Nanobody substitutions against a Sulfolobaceae histidine kinase

The surface this nanobody covers on its target, a histidine kinase from Sulfolobaceae, centres on a loop with exposed backbone and a neighbouring helix that mixes charged and hydrophobic side chains. All structures and effects here come from comparing computer-predicted interfaces, and none is measured.

The target sequence, possibly a single domain, is: MSIKELITKEPITVSYSSSIKDAAKLMRKYNVGSLLVIRDGNAVGIVTERDIIQAISDDIELNESVSRIMSTNLITAESTMDEGDAALLMVNKKIRHLVVTENGKIIGVISLRDIAKILGLETTDTSIW

The starting nanobody is: EVQLVESGGGLVQPGGSLTLSCAASGSTFIIVTMAWYRQAPGKKRELVAGIDFQDRTSYMDSVKGRFTISRDNAKNSVYLQMNSLRAEDTAVYYCAASHTAGDPPNGIYDYWGQGTLVTVSS

The predicted pose of the binder on its target:
Amino acid sequence: MSIKELITKEPITVSYSSSIKDAAKLMRKYNVGSLLVIRDGNAVGIVTERDIIQAISDDIELNESVSRIMSTNLITAESTMDEGDAALLMVNKKIRHLVVTENGKIIGVISLRDIAKILGLETTDTSIW
Amino acid sequence: EVQLVESGGGLVQPGGSLTLSCAASGSTFIIVTMAWYRQAPGKKRELVAGIDFQDRTSYMDSVKGRFTISRDNAKNSVYLQMNSLRAEDTAVYYCAASHTAGDPPNGIYDYWGQGTLVTVSS
Repeated sequence: MSIKELITKEPITVSYSSSIKDAAKLMRKYNVGSLLVIRDGNAVGIVTERDIIQAISDDIELNESVSRIMSTNLITAESTMDEGDAALLMVNKKIRHLVVTENGKIIGVISLRDIAKILGLETTDTSIW
Repeated sequence: EVQLVESGGGLVQPGGSLTLSCAASGSTFIIVTMAWYRQAPGKKRELVAGIDFQDRTSYMDSVKGRFTISRDNAKNSVYLQMNSLRAEDTAVYYCAASHTAGDPPNGIYDYWGQGTLVTVSS
């Protein structure tokens, strides 16, 4: 199956200058675990719930910019990529969130957990033999 | 793709009121930031009012106290209540929307409407 099928809505994003606190509120309001960080119309990073927890552990103030804690290691994949290949890419690159593109446009972000759930469902279906 | 459709423009006398509406439609998407812009003939497009995902509002100085921005998330709609209209409020008003939370860039929104004309004249 293609990874496009894991994307059920367009990604919610946050401005480069936005606070960590506003990012947390946005994640809670829209029930998302990650946000793309945008600067001048371009995705420049990704911030996750784990990044916010780590920032608190590192005594970073929540009024600081999300750019302080974001990951800039953005790895992209075309929407037509198979979910197994995407999982392998994410494992090899040691990332948990993969930016999905279609025709040069970002259409979503998928997590390794999202892929693992689908792989687990396919394995379960096979194993009920 | 999101499409924004404005309505509610028209001719009004000075001191009068209008309510502009903007409805967003399209694929499944989440709009977190909405704004109203306006452009008078021969002038640059300017931000009139904005509303973020926490319903925090902002206004240009000349419209504070006269204009009120609001949104209805269930209808994916934003409104601009314009009271005490003046001749200098005459412009084409544009709805803008974004998936991005935070400070709006100067006119860099993901989606724009076609505009609705507001004319304030006696």

Each round makes substitutions in the template, the best nanobody so far, within its binding loops CDR1, CDR2 and CDR3.

What does Q54E do in CDR2, where the glutamine hydrogen-bonds to D22 and K25 on the target helix? Predicted affinity rises, and the variant becomes the template. E54 forms a salt bridge with target K25, and binder F53 gains contact with target D22. Pairing opposite charges probably explains the gain.

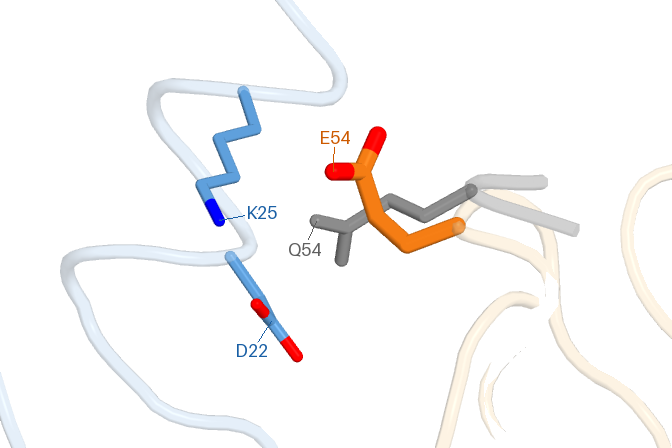
Q54E is shown beside target D22 and K25, with the old side chain gray, the new one orange and target residues blue. The close-ups each come from a single predicted structure, whose polar contacts are dashed; only those that persist from model to model count as bonds in the text.

In CDR2, F53 rests against target D22, K25 and L26 and makes a backbone hydrogen bond to target K29. How does F53K fare? The modelled interface deteriorates sharply, and no reliable binding position emerges. Lysine probably misses the ring's broad packing and brings positive charge close to the target's lysines.

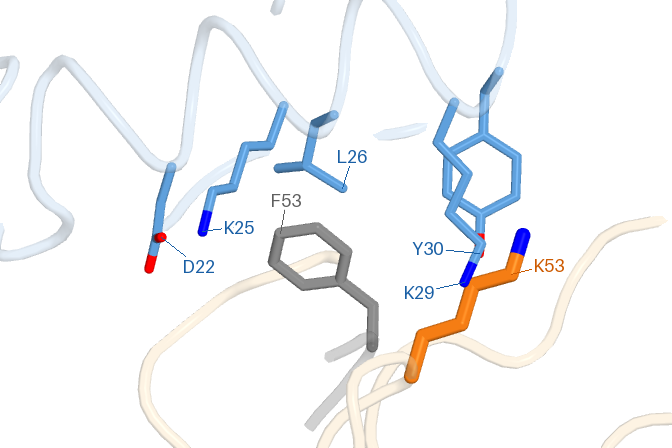
F53K is overlaid on the earlier pose, near target D22, K25, L26, K29 and Y30.

In CDR3, T100 hydrogen-bonds to target T13 and touches T13, V14 and I38, while binder A101 pairs with the backbone of target T13 and S15 and touches L26. What follows from T100M with A101M? Predicted affinity falls steeply. The nanobody cannot be placed with confidence, perhaps because long side chains crowd this closely paired stretch.

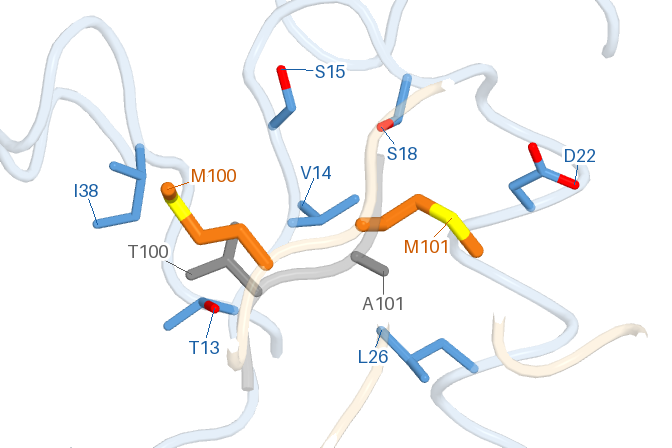
T100M and A101M appear with target T13, V14, S15, L26 and I38.

What about A101V alone, at the alanine lying against the target's loop backbone and L26? This is predicted to weaken binding greatly, again without a dependable pose. Even valine's small branch may be too bulky here.

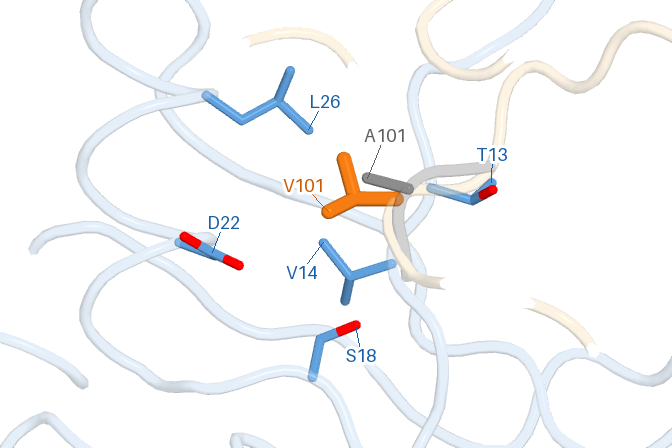
A101V is drawn among target T13, V14, S18, D22 and L26.

G102 in CDR3 only grazes target S15 and S18. Does G102S matter? The modelled interface improves, and serine joins the template. It brushes the same residues just as lightly, so the contacts leave the gain unexplained.

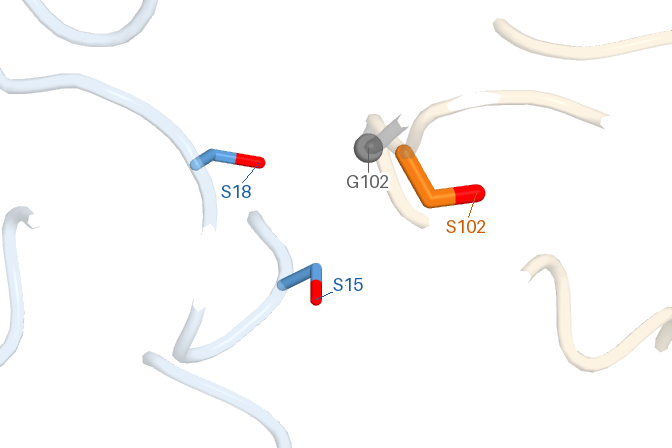
G102S sits next to target S15 and S18.

What happens with I30A in CDR1, where isoleucine lies against target I12 and Y30? Predicted affinity is essentially unchanged, and the template keeps isoleucine. Alanine skims target E10 and I12, while binder F29 picks up target K9, which may offset the lost packing.

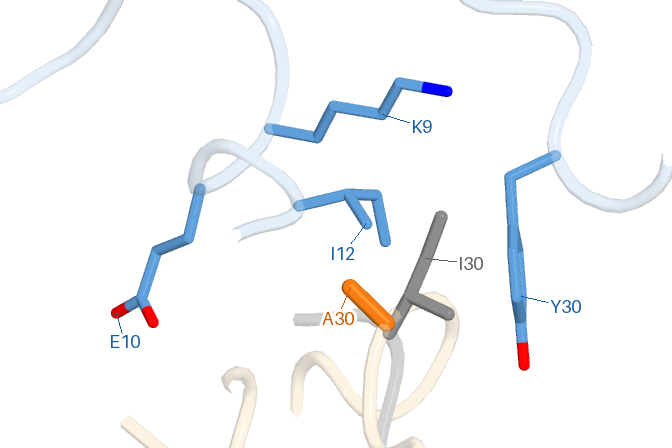
I30A is shown with target K9, E10, I12 and Y30.

N106 in CDR3 has no lasting contact with the target. What is the effect of N106E? Predicted affinity falls, so asparagine stays. Glutamate finds no steady partner either, and the contacts offer no explanation.

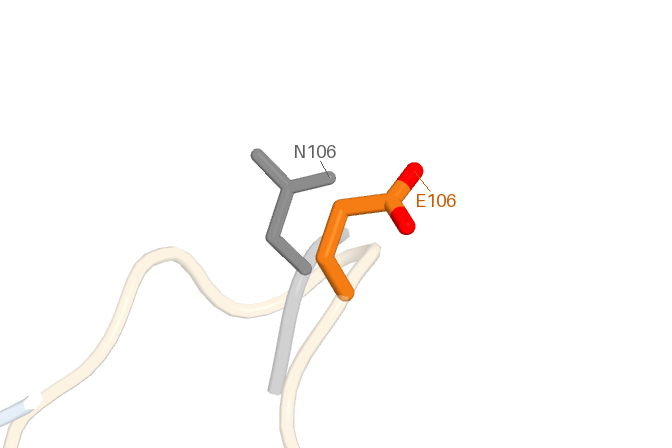
N106E is shown with no target residue near enough to draw.

How does N106E fare together with G107I, at another CDR3 position without a steady target partner? The modelled interface deteriorates markedly. E106 grazes target S17 and binder I107 makes no stable contact, while binder T100 and A101 lose their packing against target I38 and V14, respectively. The pair may disturb how CDR3 sits.

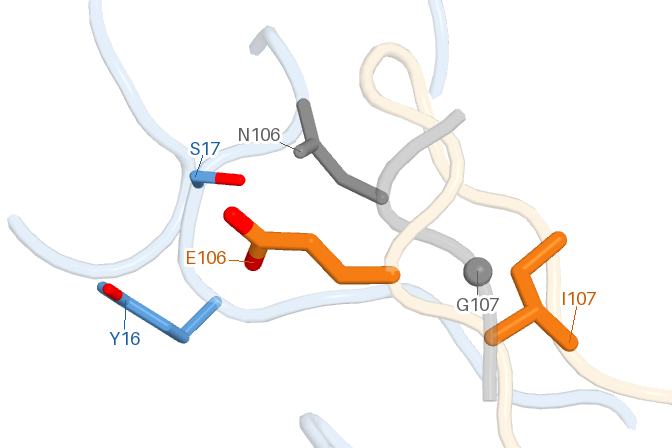
N106E and G107I appear near target Y16 and S17.

What if G107I, at that unengaged glycine, comes with S102G, removing the serine that skims target S15 and S18? Predicted affinity rises, and both enter the template. G102 stays near both target serines and I107 brushes target S15, although binder T100 loses packing against target T13 and binder A101 loses a backbone hydrogen bond to target S18. Only G107I separates this design from the first round's, so isoleucine helps in this setting, for reasons the contacts do not reveal.

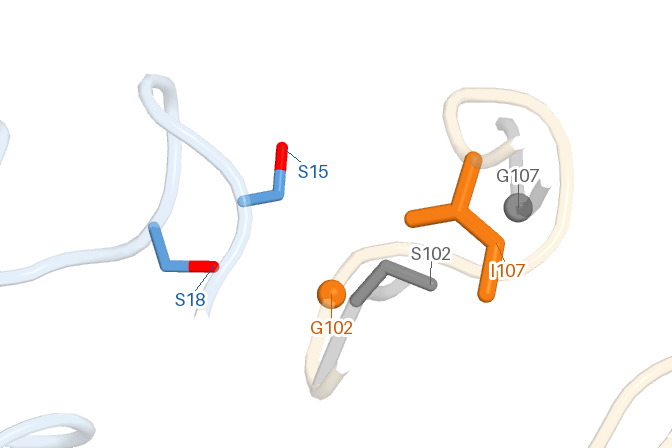
S102G and G107I are drawn beside target S15 and S18.

The restored G102 lies lightly against target S15 and S18. What does G102I bring? It is predicted to weaken binding severely, leaving the pose uncertain. Since glycine and serine both fit, this position probably has room only for small residues.

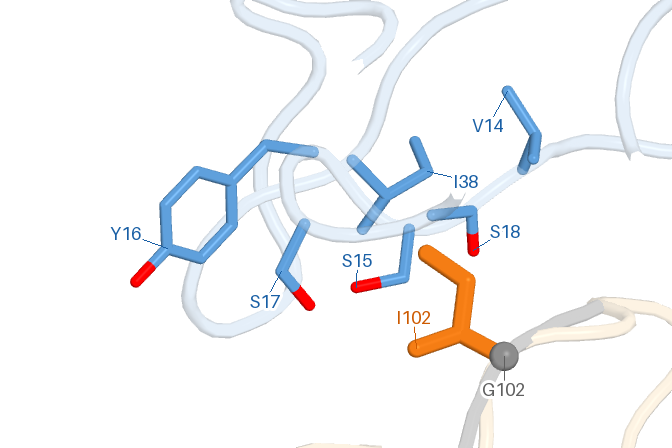
G102I is superimposed on the earlier pose, by target V14, S15, Y16, S17, S18 and I38.

R56 in CDR2 forms a salt bridge with target D22, close to the like-charged K25. In CDR3, H99 pairs with the backbone of target T13, and binder T100 hydrogen-bonds to T13 and touches target V14, S15 and I38. How do R56S, H99Q and T100N fare together? Predicted affinity falls sharply. The nanobody shifts: Q99 bonds to target T13 and S15, N100 bonds to target S17, and S56 has no steady partner. Losing the salt bridge and several CDR1 contacts may contribute, but no single substitution can be blamed.

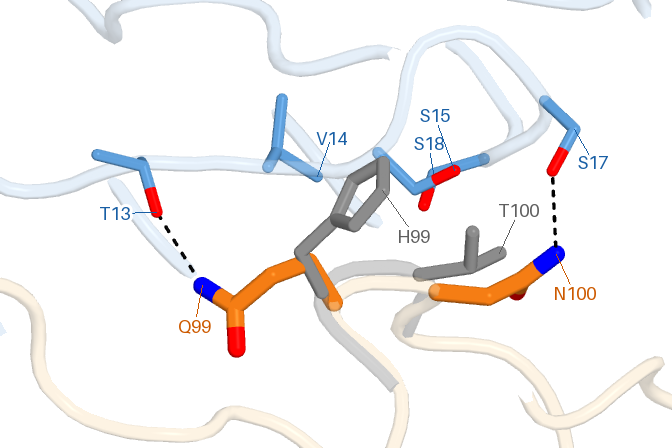
H99Q and T100N appear near target T13, S15 and S17, with the old binder laid onto the new pose.

Binder F29 in CDR1 touches target E10, while binder F53 covers the helix and R56 pairs with target D22. What comes of F29H, F53W and R56N? The modelled interface deteriorates greatly. W53 still lies on the helix, but H29 only grazes target Y30 and N56 is disengaged. Binder E54 now sits near the like-charged target D22, so poorer charge balance may be partly responsible.

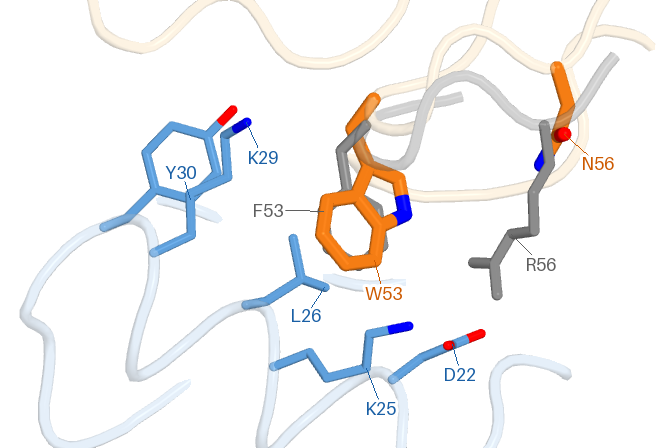
F53W and R56N face target D22, K25, L26, K29 and Y30.

In CDR3, T100 grips the target loop, G102 skims it and I108 leans on target D40. What do T100S, G102K and I108V do? Predicted affinity falls far, and no trustworthy pose results. A long side chain at binder position 102 is a plausible cause, though this round does not isolate it.

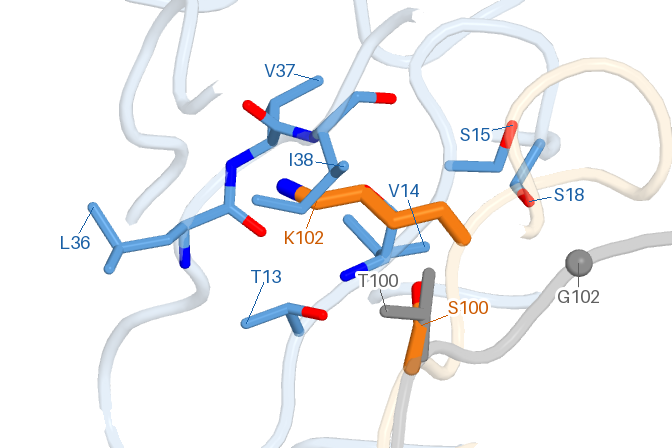
T100S and G102K are overlaid on the earlier pose, near target T13, V14, S15, S18 and I38.

Binder I30 touches target I12 and Y30, and binder A101 lies along the loop backbone against target V14 and L26. How does I30R with A101V turn out? The pair is predicted to weaken binding greatly. R30 meets target K9 and I12 and bonds to the E10 backbone. V101 keeps the backbone pairing, but packing is lost elsewhere against target E10, I38 and D40. Valine is the likelier cause, given its earlier result alone.

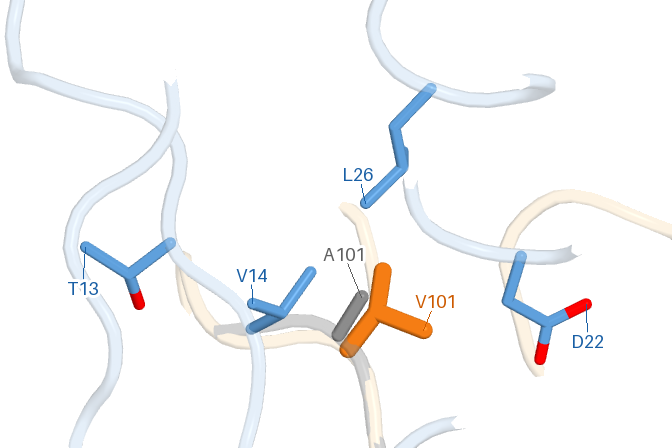
A101V is shown against target T13, V14, D22 and L26.

Binder F29 touches target E10, binder I30 touches target I12 and Y30, and binder H99 pairs with the target T13 backbone. What results from F29Q, I30A and H99N? The modelled interface improves, and all three join the template. Q29 rests on target K9, A30 rests on target E10, and N99 adds hydrogen bonds to the target's P11 backbone and T13. Binder I31 gains a backbone hydrogen bond to target Y30, and binder V32 reaches target I12. The extra bonds may explain the gain, which belongs to the combination.

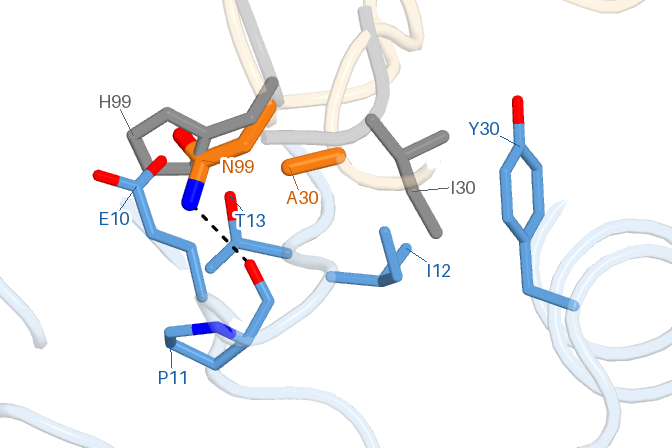
H99N and I30A appear with target E10, P11, I12, T13 and Y30.

With binder A30 against target E10 and binder F53 against target D22, K25 and L26, what do A30Y and F53Y do? Predicted affinity falls steeply, so the template stands. The binder's Y30 bonds to target K9 and touches I12, and its Y53 bonds to target D22. However, binder I31 loses its hydrogen bond, binder A101 loses target V14, and binder E54 approaches the negative target D22. The added bulk may displace more than it contributes.

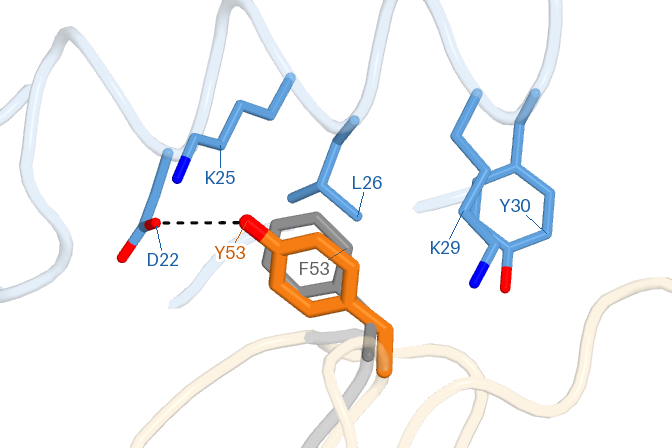
F53Y is drawn with target D22, K25, L26, K29 and Y30.

The best design carries F29Q, I30A, Q54E, H99N and G107I, and its modelled interface is confidently placed and far better than the starting one. Its sequence is: EVQLVESGGGLVQPGGSLTLSCAASGSTQAIVTMAWYRQAPGKKRELVAGIDFEDRTSYMDSVKGRFTISRDNAKNSVYLQMNSLRAEDTAVYYCAASNTAGDPPNIIYDYWGQGTLVTVSS

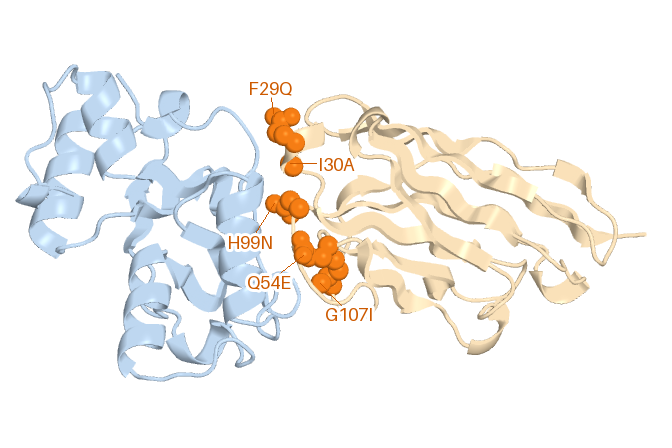
The whole final complex shows the target in pale blue and the binder in pale orange, with side chains that differ from the start as orange spheres.

The predictions favor a binder whose CDR3 runs backbone to backbone along target T13 to S15. That stretch is best served by compact residues: asparagine at 99 and threonine at 100 for hydrogen bonding, alanine at 101, and glycine or serine at 102. Isoleucine at 107 helps alongside G102 and N106. Against the helix, the preferred binder has phenylalanine at 53 for packing, glutamate at 54 opposite target K25 and arginine at 56 opposite target D22. CDR1 allows more variety, with Q29 and A30 doing well in combination with N99.

The predictions argue against larger side chains at binder positions 101 and 102, lysine at 53 and glutamate at 106. They also disfavor replacing T100 or R56 and enlarging the ring at 53, although those changes appear only alongside other substitutions.